The binder covers a surface of the probable chemoreceptor glutamine deamidase CheD that is made mostly of loops, with contributions from strands and helices, and that mixes nonpolar side chains with polar and charged ones. All structures and effects described here are predictions from a model, and real binding may differ.

Target sequence: MPRPAAPRDVYLQPGDLHFAGVGTRIRTLLGSCVSLVFWHPRHRLGGMCHYMLPTRGMSGSKLDGRYGDEAMLLLLEAISARGTRANEYHLRIFGGGNMFPNVGARVTRHVGQQNIDMAHQLIARHGLVSHGEHVGGTGHRHLIFDIWSGQLALKQSPLVADSGCPTGVQPA

Starting minibinder, 69 residues: QIEFPRLSAAQARAALRRHRAQFGDQIVDFIRERYLASGGDPEVVRRAFSDFFHLDVEDPAEFAREFER

Structure prediction before any mutation:
């Protein structure tokens, strides 16, 4: 099978989810949000989400990728729609940074940690196995998932004060 | 450096209203909680808004008034 000549970049905004085959790279920027990344090593299929909060307590009439529990279900639906099973995929977890390390003690667990805890609970709930994670800490994570190779490129950026030195919009 | 589209406070409030209408108050409540826990620091609001929406607010102090209820 020939390598794709020019892979297509898909940039996930918060709450987005994408599932594709070879020829796609899925990119996102994570702060306190979490990405679940599924990769099928034989069929070279992959899916990635960018959930913002663990759960809304009860599902609405329609699943929404903004919530961890619902994003997992959407990914599992995509896996099933391809005629594959979730245990055939490598699953990795990214994100959940503490974006507010100096905010007062009223909150015992920051939202990033809540999102990480939900990822671990979802893995257990759905009978899955993690193949690795890069979670917690502070700052942003730039994540690029190349579905053809299964490679995940990760660059972590520390928290810095916004100095008013913008270079413009940073979309996908 | 991470750069997001910049919004006025009015534009940010409008975006927040649209989000609340479609998805409820959960994210707004998280931002308010962080803001209050910080002792009312508008930069916390700007950072939280950017973290969830990948949008930046030009006047965080004006926008932060949305969370003072």
């Amino acid at each position: 099978m020939p390598r794709p000549a020019a892979p297509r970049d898909v940039y996930l905004q918060p709450g987005d989810l994408h599932f594709a085959g070879v020829g796609t790279r899925i990119r996102t920027l994570l702060g306190s949000c979490v990405s679940l990344v599924f990769w099928h090593p034989r069929h070279r299929l992959g899916g990635m989400c960018h959930y913002m909060l663990p759960t809304r307590g009860m599902s609405g009439s329609k699943l929404d990728g903004r919530y961890g529990d619902e994003a997992m279900l959407l990914l599992l639906e995509a896996i099933s729609a391809r005629g594959t099973r979730a245990n055939e995929y490598h699953l990795r977890i990214f994100g959940g940074g503490n974006m507010f390390p100096n905010v007062g003690a009223r909150v015992t667990r920051h939202v990033g940690q809540q999102n990480i805890d939900m990822a671990h609970q979802l893995i257990a709930r759905h009978g899955l196995v993690s193949h690795g994670e890069h979670v917690g800490g502070t700052g942003h994570r730039h994540l690029i998932f190349d579905i053809w190779s299964g490679q995940l490129a990760l660059k972590q950026s520390p928290l810095v004060a916004d100095s008013g030195c913008p270079t413009g919009v940073q979309p996908a | 450096q991470i750069e997001f589209p910049r919004l006025s406070a009015a534009q940010a409030r409008a975006a927040l209203r649209r989000h609340r209408a479609q998805f409820g108050d959960q994210i707004v409540d998280f931002i308010r909680e962080r803001y209050l826990a910080s002792g009312g620091d508008p930069e916390v609001v700007r950072r939280a808004f950017s973290d969830f929406f990948h949008l930046d607010v030009e006047d965080p102090a004006e926008f932060a008034r949305e969370f003072e209820r």

Each trial makes substitutions in the template, the best binder so far.

The first trial is Phe4Met+Glu43Asp+Phe52Gln. In the binder, Phe4 rests on target Leu29, Glu43 has no steady partner, and Phe52, in helix 3, lies against target Met52 and Val111. The combination is computed to be unfavorable, and the binder cannot be placed reliably. Losing two aromatic contacts is a plausible cause, although their effects cannot be separated.

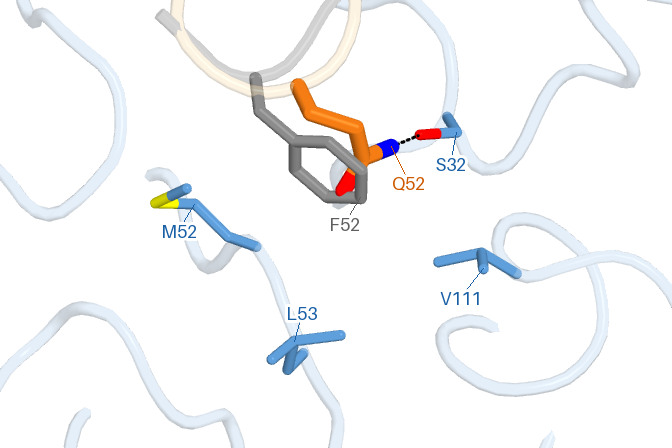
Binder Phe52Gln is shown with the old side chain in gray, the new one in orange, and target Ser32, Met52, Leu53 and Val111 in blue. Dashes in these pictures mark polar contacts in a single prediction; the text follows the consensus of the predictions, so the two can differ.

Next comes Pro5Leu+Ile27Tyr+Phe30Trp. The binder's loop residue Pro5 grazes target Val169, while in helix 2 Ile27 meets target Leu53 and Phe30 brushes target Val111. This set is also computed to be unfavorable. No dependable complex emerges, perhaps because the larger rings crowd the face of helix 2.

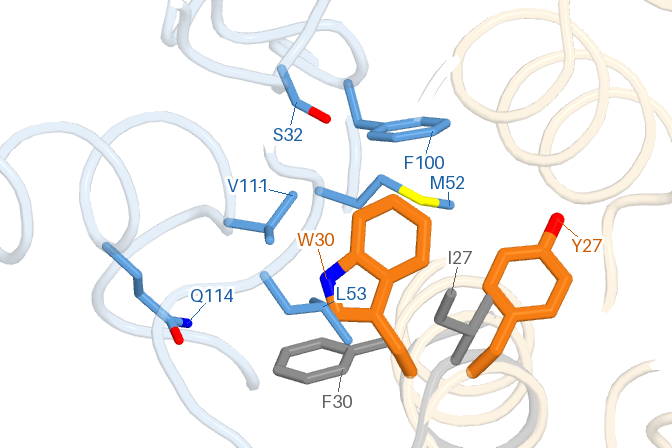
Binder Ile27Tyr and Phe30Trp are overlaid on the template's pose near target Met52, Leu53 and Val111.

Phe52Val alone changes the binder residue that touches target Met52 and Val111. The substitution is computed to be unfavorable and leaves the binder's position uncertain. Valine is still nonpolar, so the site probably needs the reach or shape of phenylalanine as well.

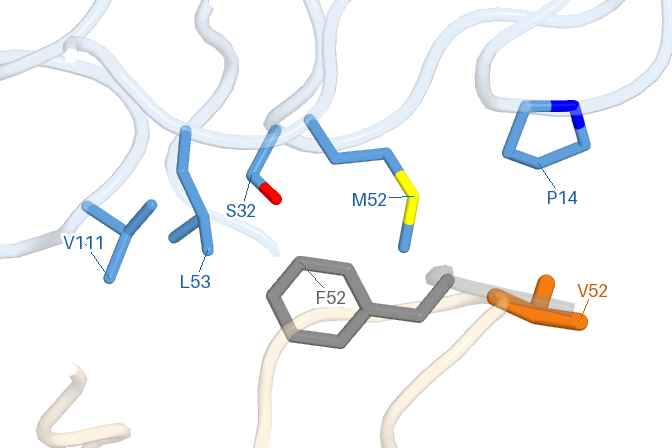
Binder Phe52Val appears with target Met52, Leu53 and Val111.

Leu36His+Val44Ala alters the binder's Leu36, in helix 2 with no lasting target contact, and Val44, in helix 3 against target Phe100. The pair is computed to be unfavorable, with no clear docking arrangement. Alanine may cover the target ring too poorly, or histidine may disturb the binder's own fold.

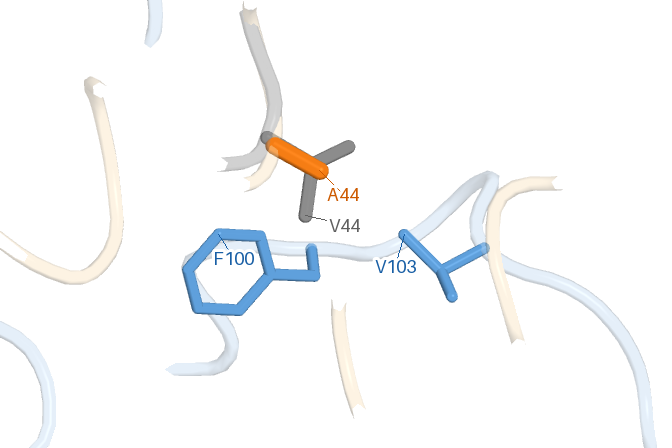
Binder Val44Ala is superimposed on the template's pose beside target Phe100 and Val103.

Val44Arg changes that same neighbor of target Phe100 by itself. Its effect is computed to be unfavorable, and the model again settles on no placement. A long, charged side chain seems a poor match for this nonpolar patch.

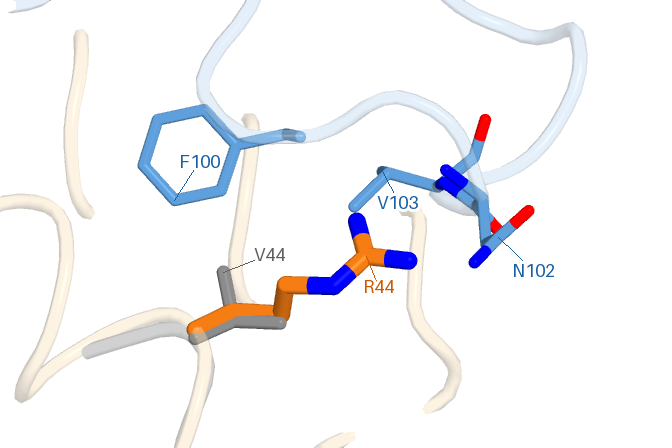
Binder Val44Arg is drawn in the template's pose with target Phe100, Asn102 and Val103.

One turn along helix 3, Ala48Thr replaces another binder residue lying on target Phe100. This substitution is computed to be favorable and enters the template. Threonine only grazes the ring, but the binder shifts, bringing its Ile2 onto target His142, its His19 onto target Arg66 and its Phe52 onto target Cys33. The benefit probably comes from this repositioning.

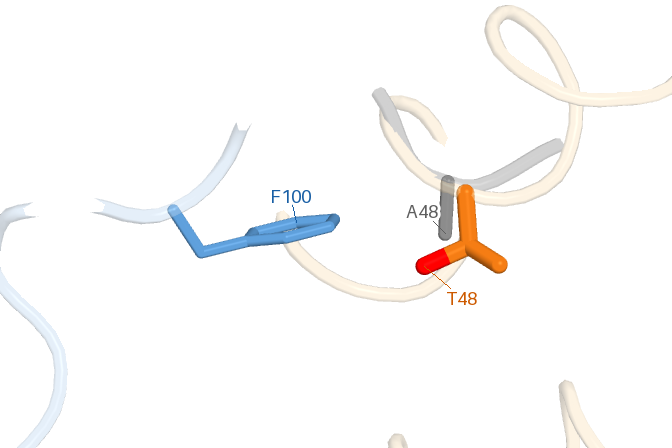
Binder Ala48Thr is shown beside target Phe100.

Ile2Val+Phe52Tyr+His54Gly follows. Binder Ile2 touches target Leu29, His140 and His142, and binder Phe52 touches target Cys33 and Met52. The binder's loop residue His54 rests on target Pro14 and Leu29 and hydrogen bonds to the latter's backbone. The result is computed to be strongly unfavorable, without a trustworthy pose. Glycine removes a contacting side chain and tyrosine brings a hydroxyl to a nonpolar site; either could contribute, as could the shorter valine.

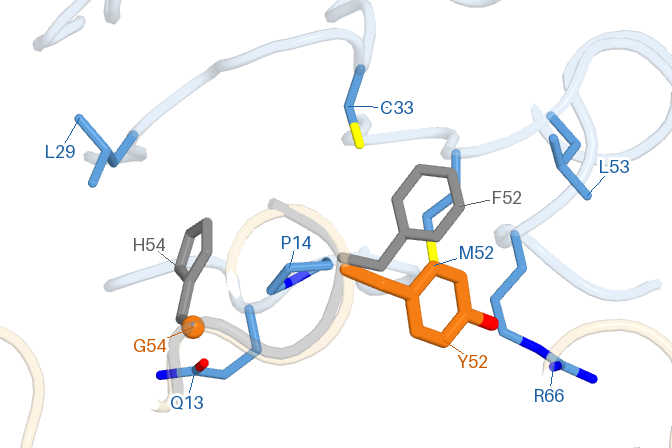
Binder Phe52Tyr and His54Gly are overlaid on the template's pose near target Pro14, Leu29, Cys33 and Met52.

In Phe30Ala+Arg47Leu+His54Gly, the same glycine has different companions. Binder Phe30 now lies against target Leu53 and Val111, while binder Arg47, in helix 3, touches target Phe100 and hydrogen bonds to the backbone of target Met99. Together the substitutions are computed to be strongly unfavorable, and the interface is unresolved. Stripping two rings from the contact surface is a likely reason.

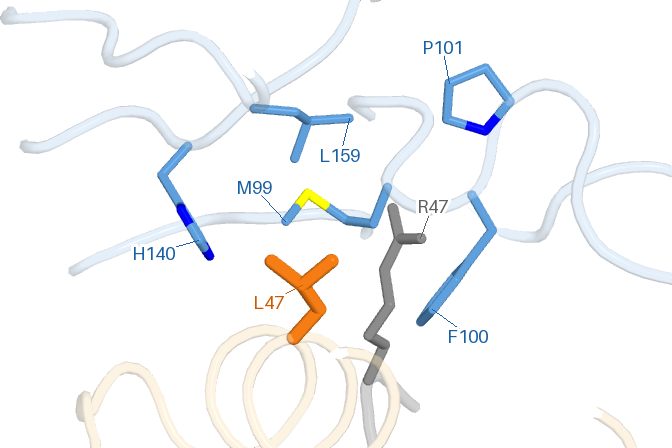
Binder Arg47Leu appears with target Met99, Phe100 and Pro101.

Gln1Met+His54Gln changes the binder's first residue, which skims target Ser157 and Cys165, and its histidine on target Pro14 and Leu29. The pair is computed to be favorable, and both are carried forward. Binder Met1 reaches target Val160 and Ala161, and Gln54 preserves the histidine's contacts, including the hydrogen bond. Binder Ile2 also gains target Ser157, and binder Asp51 gains target Met99. Added nonpolar contact at the terminus may explain the gain, but neither substitution is tested alone.

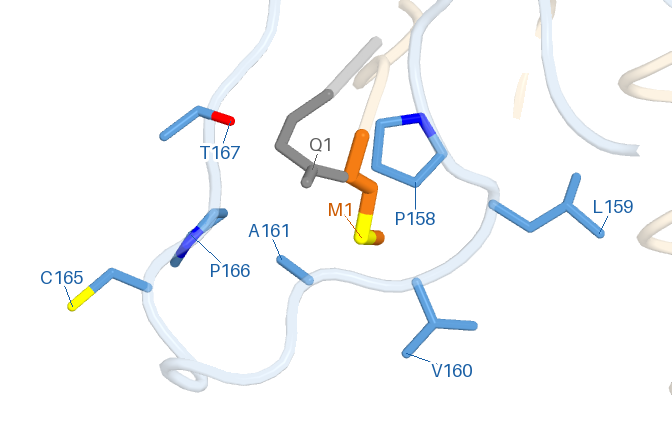
Binder Gln1Met is shown near target Val160, Ala161 and Cys165.

Phe23Gln replaces a ring in binder helix 1 that lies against target Arg66. The change is computed to be strongly unfavorable. Yet glutamine keeps that contact and adds a hydrogen bond to it, while binder Gln26 gains target Arg56, so the contacts alone do not explain the result. An aromatic face may suit arginine better, through a cation–π interaction.

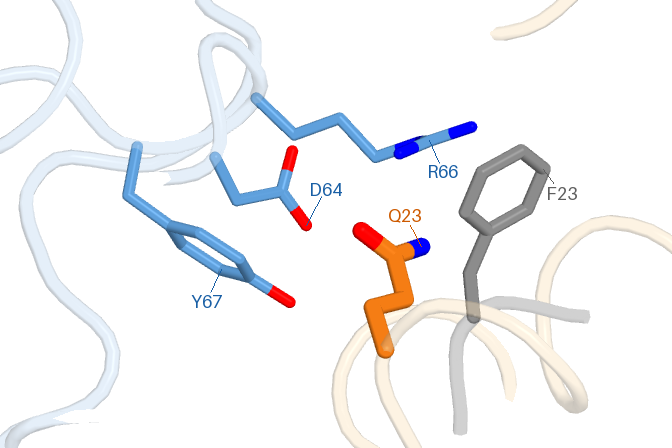
Binder Phe23Gln is drawn with target Asp64, Arg66 and Tyr67.

Val44Thr+Arg47Leu involves binder Val44, now only lightly touching target Phe100 and Val103, and the binder arginine that meets target Met99 and Phe100. This trial is computed to be strongly unfavorable and yields no reliable complex. The cost could lie in losing arginine's hydrogen bond, in making position 44 more polar, or in both.

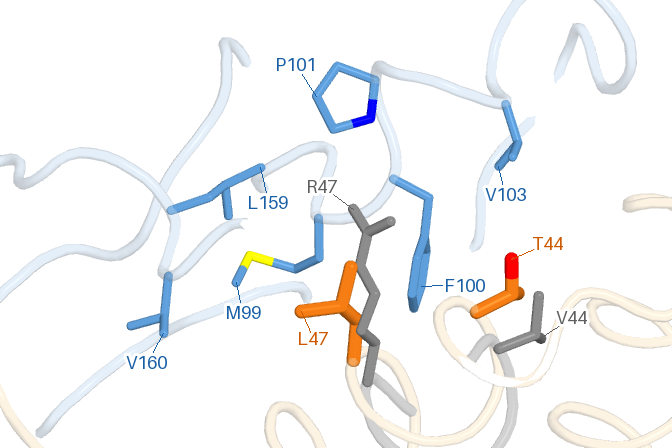
Binder Val44Thr and Arg47Leu appear near target Met99, Phe100 and Val103.

Asp25Pro+Arg34Leu+Arg47Leu replaces the same arginine along with two residues of binder helix 2: Asp25, which has no steady partner, and Arg34, which touches target Phe100. The combination is computed to be favorable and becomes the template. In the binder, Pro25 remains without a partner, Leu34 meets target Val107 and Leu47 lies on target Phe100. Binder Gln26 gains target Arg56, and binder Asp41 forms a salt bridge with target Arg106. Two leucines plausibly suit this nonpolar patch beside a positive charge better than two arginines do. Since Arg47Leu also occurs in two unfavorable sets, its companions appear to matter.

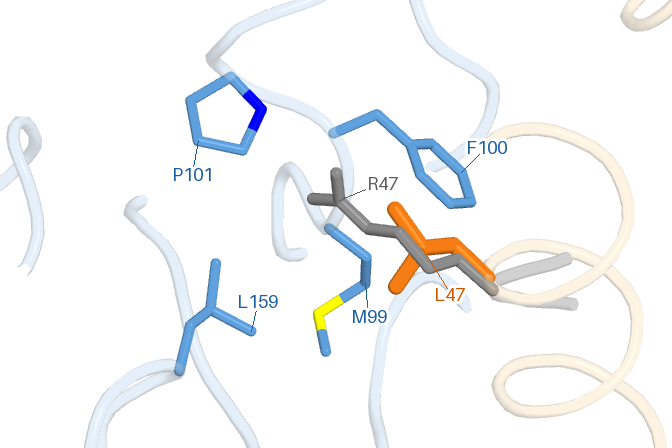
Binder Arg47Leu is shown with target Met99, Phe100, Pro101 and Leu159.

Ile2His+Ile27Leu+Leu47Val alters three binder contacts: Ile2 on target Leu29, His140 and Ser157, Ile27 on target Met52 and Leu53, and Leu47 on target Phe100. The outcome is computed to be strongly unfavorable. Binder His2 loses target Ser157, Leu27 keeps its partners, and Val47 adds target Met99. Binder Leu34 and Val44 gain target Phe100 while binder Thr48 loses it, binder Met1 leaves target Ala161, and the salt bridge breaks. A loosened N-terminus and rearranged packing may share the blame.

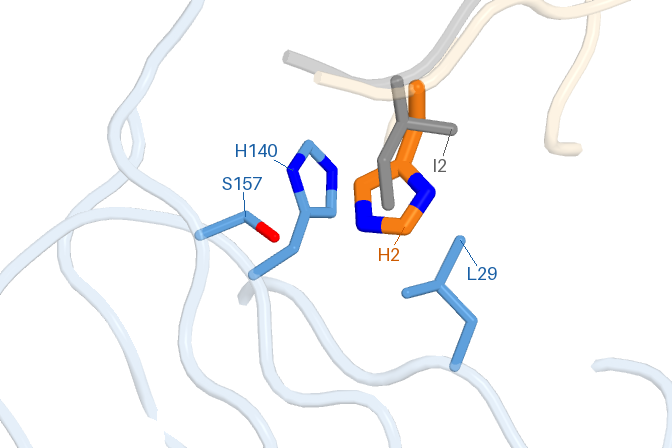
Binder Ile2His is drawn beside target Leu29, His140 and Ser157.

Phe23Trp enlarges the binder ring lying on target Arg66. It is computed to be roughly neutral, so the template keeps phenylalanine. Tryptophan holds the same contact, which, set against the glutamine result, supports an aromatic preference here. The salt bridge from binder Asp41 disappears without evident cost, suggesting that it is dispensable.

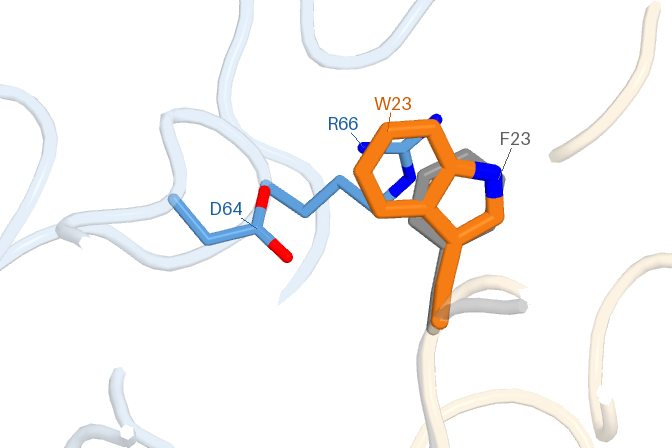
Binder Phe23Trp appears with target Asp64 and Arg66.

In Phe4His+Ser38Ala+Asp51Ala, binder Phe4 starts against target Leu29 and His140, and binder Ser38 just reaches target Arg106. Binder Asp51, in helix 3, touches target Met99 and hydrogen bonds to both the backbone and side chain of target Ser32. These substitutions are computed to be strongly unfavorable, and no pose can be trusted. Alanine cannot make those side-chain hydrogen bonds, a likely cause, though the more polar ring at position 4 may contribute.

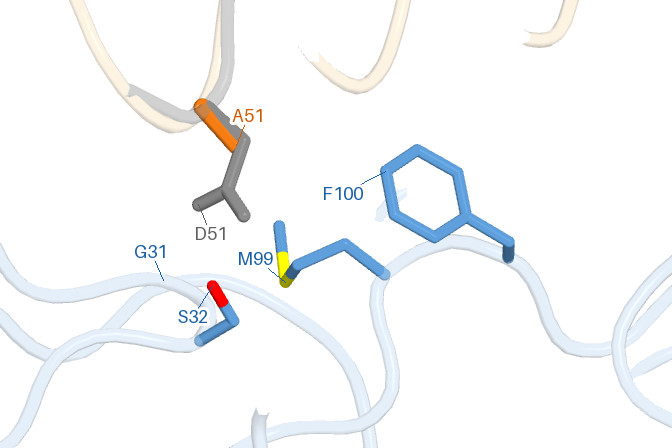
Binder Asp51Ala is overlaid on the template's pose near target Gly31, Ser32 and Met99.

The best design overall is Gln1Met+Asp25Pro+Arg34Leu+Arg47Leu+Ala48Thr+His54Gln. It is computed to be far more favorable than the start, and its interface is predicted with confidence.

Final sequence: MIEFPRLSAAQARAALRRHRAQFGPQIVDFIRELYLASGGDPEVVRLTFSDFFQLDVEDPAEFAREFER

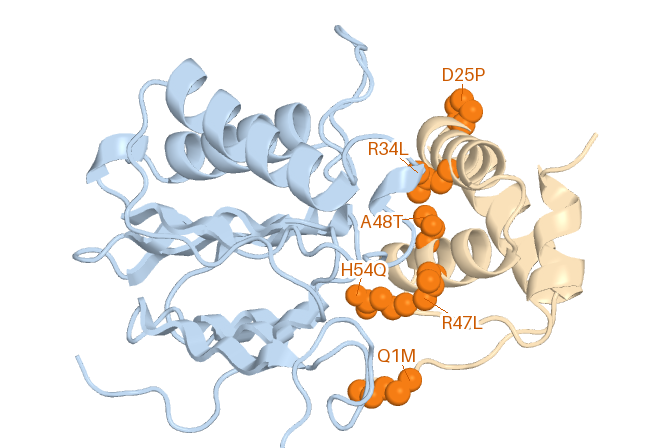
The final complex shows the target in pale blue and the binder in pale orange, with side chains that differ from the start as orange spheres.

For CheD, the predictions favor a largely nonpolar binder face. At its center, binder Ile27, Phe30 and Phe52 together cover target Cys33, Met52, Leu53 and Val111. Uncharged Leu34, Val44, Leu47 and Thr48 of the binder cover target Phe100, Val103 and Val107, while its hydrophobic Met1, Ile2 and Phe4 spread over target Leu29, His140 and Ala161. The favored design also has an aromatic ring at position 23 against target Arg66, an aspartate at 51 bonded to target Ser32, and a residue such as glutamine at 54 that both packs against and hydrogen bonds to target Leu29.

Single substitutions argue against valine at binder position 52, arginine at 44 and glutamine at 23. Combined substitutions suggest, less firmly, avoiding larger rings at 27 and 30, histidine at 2 or 4, and truncation at 51 or 54.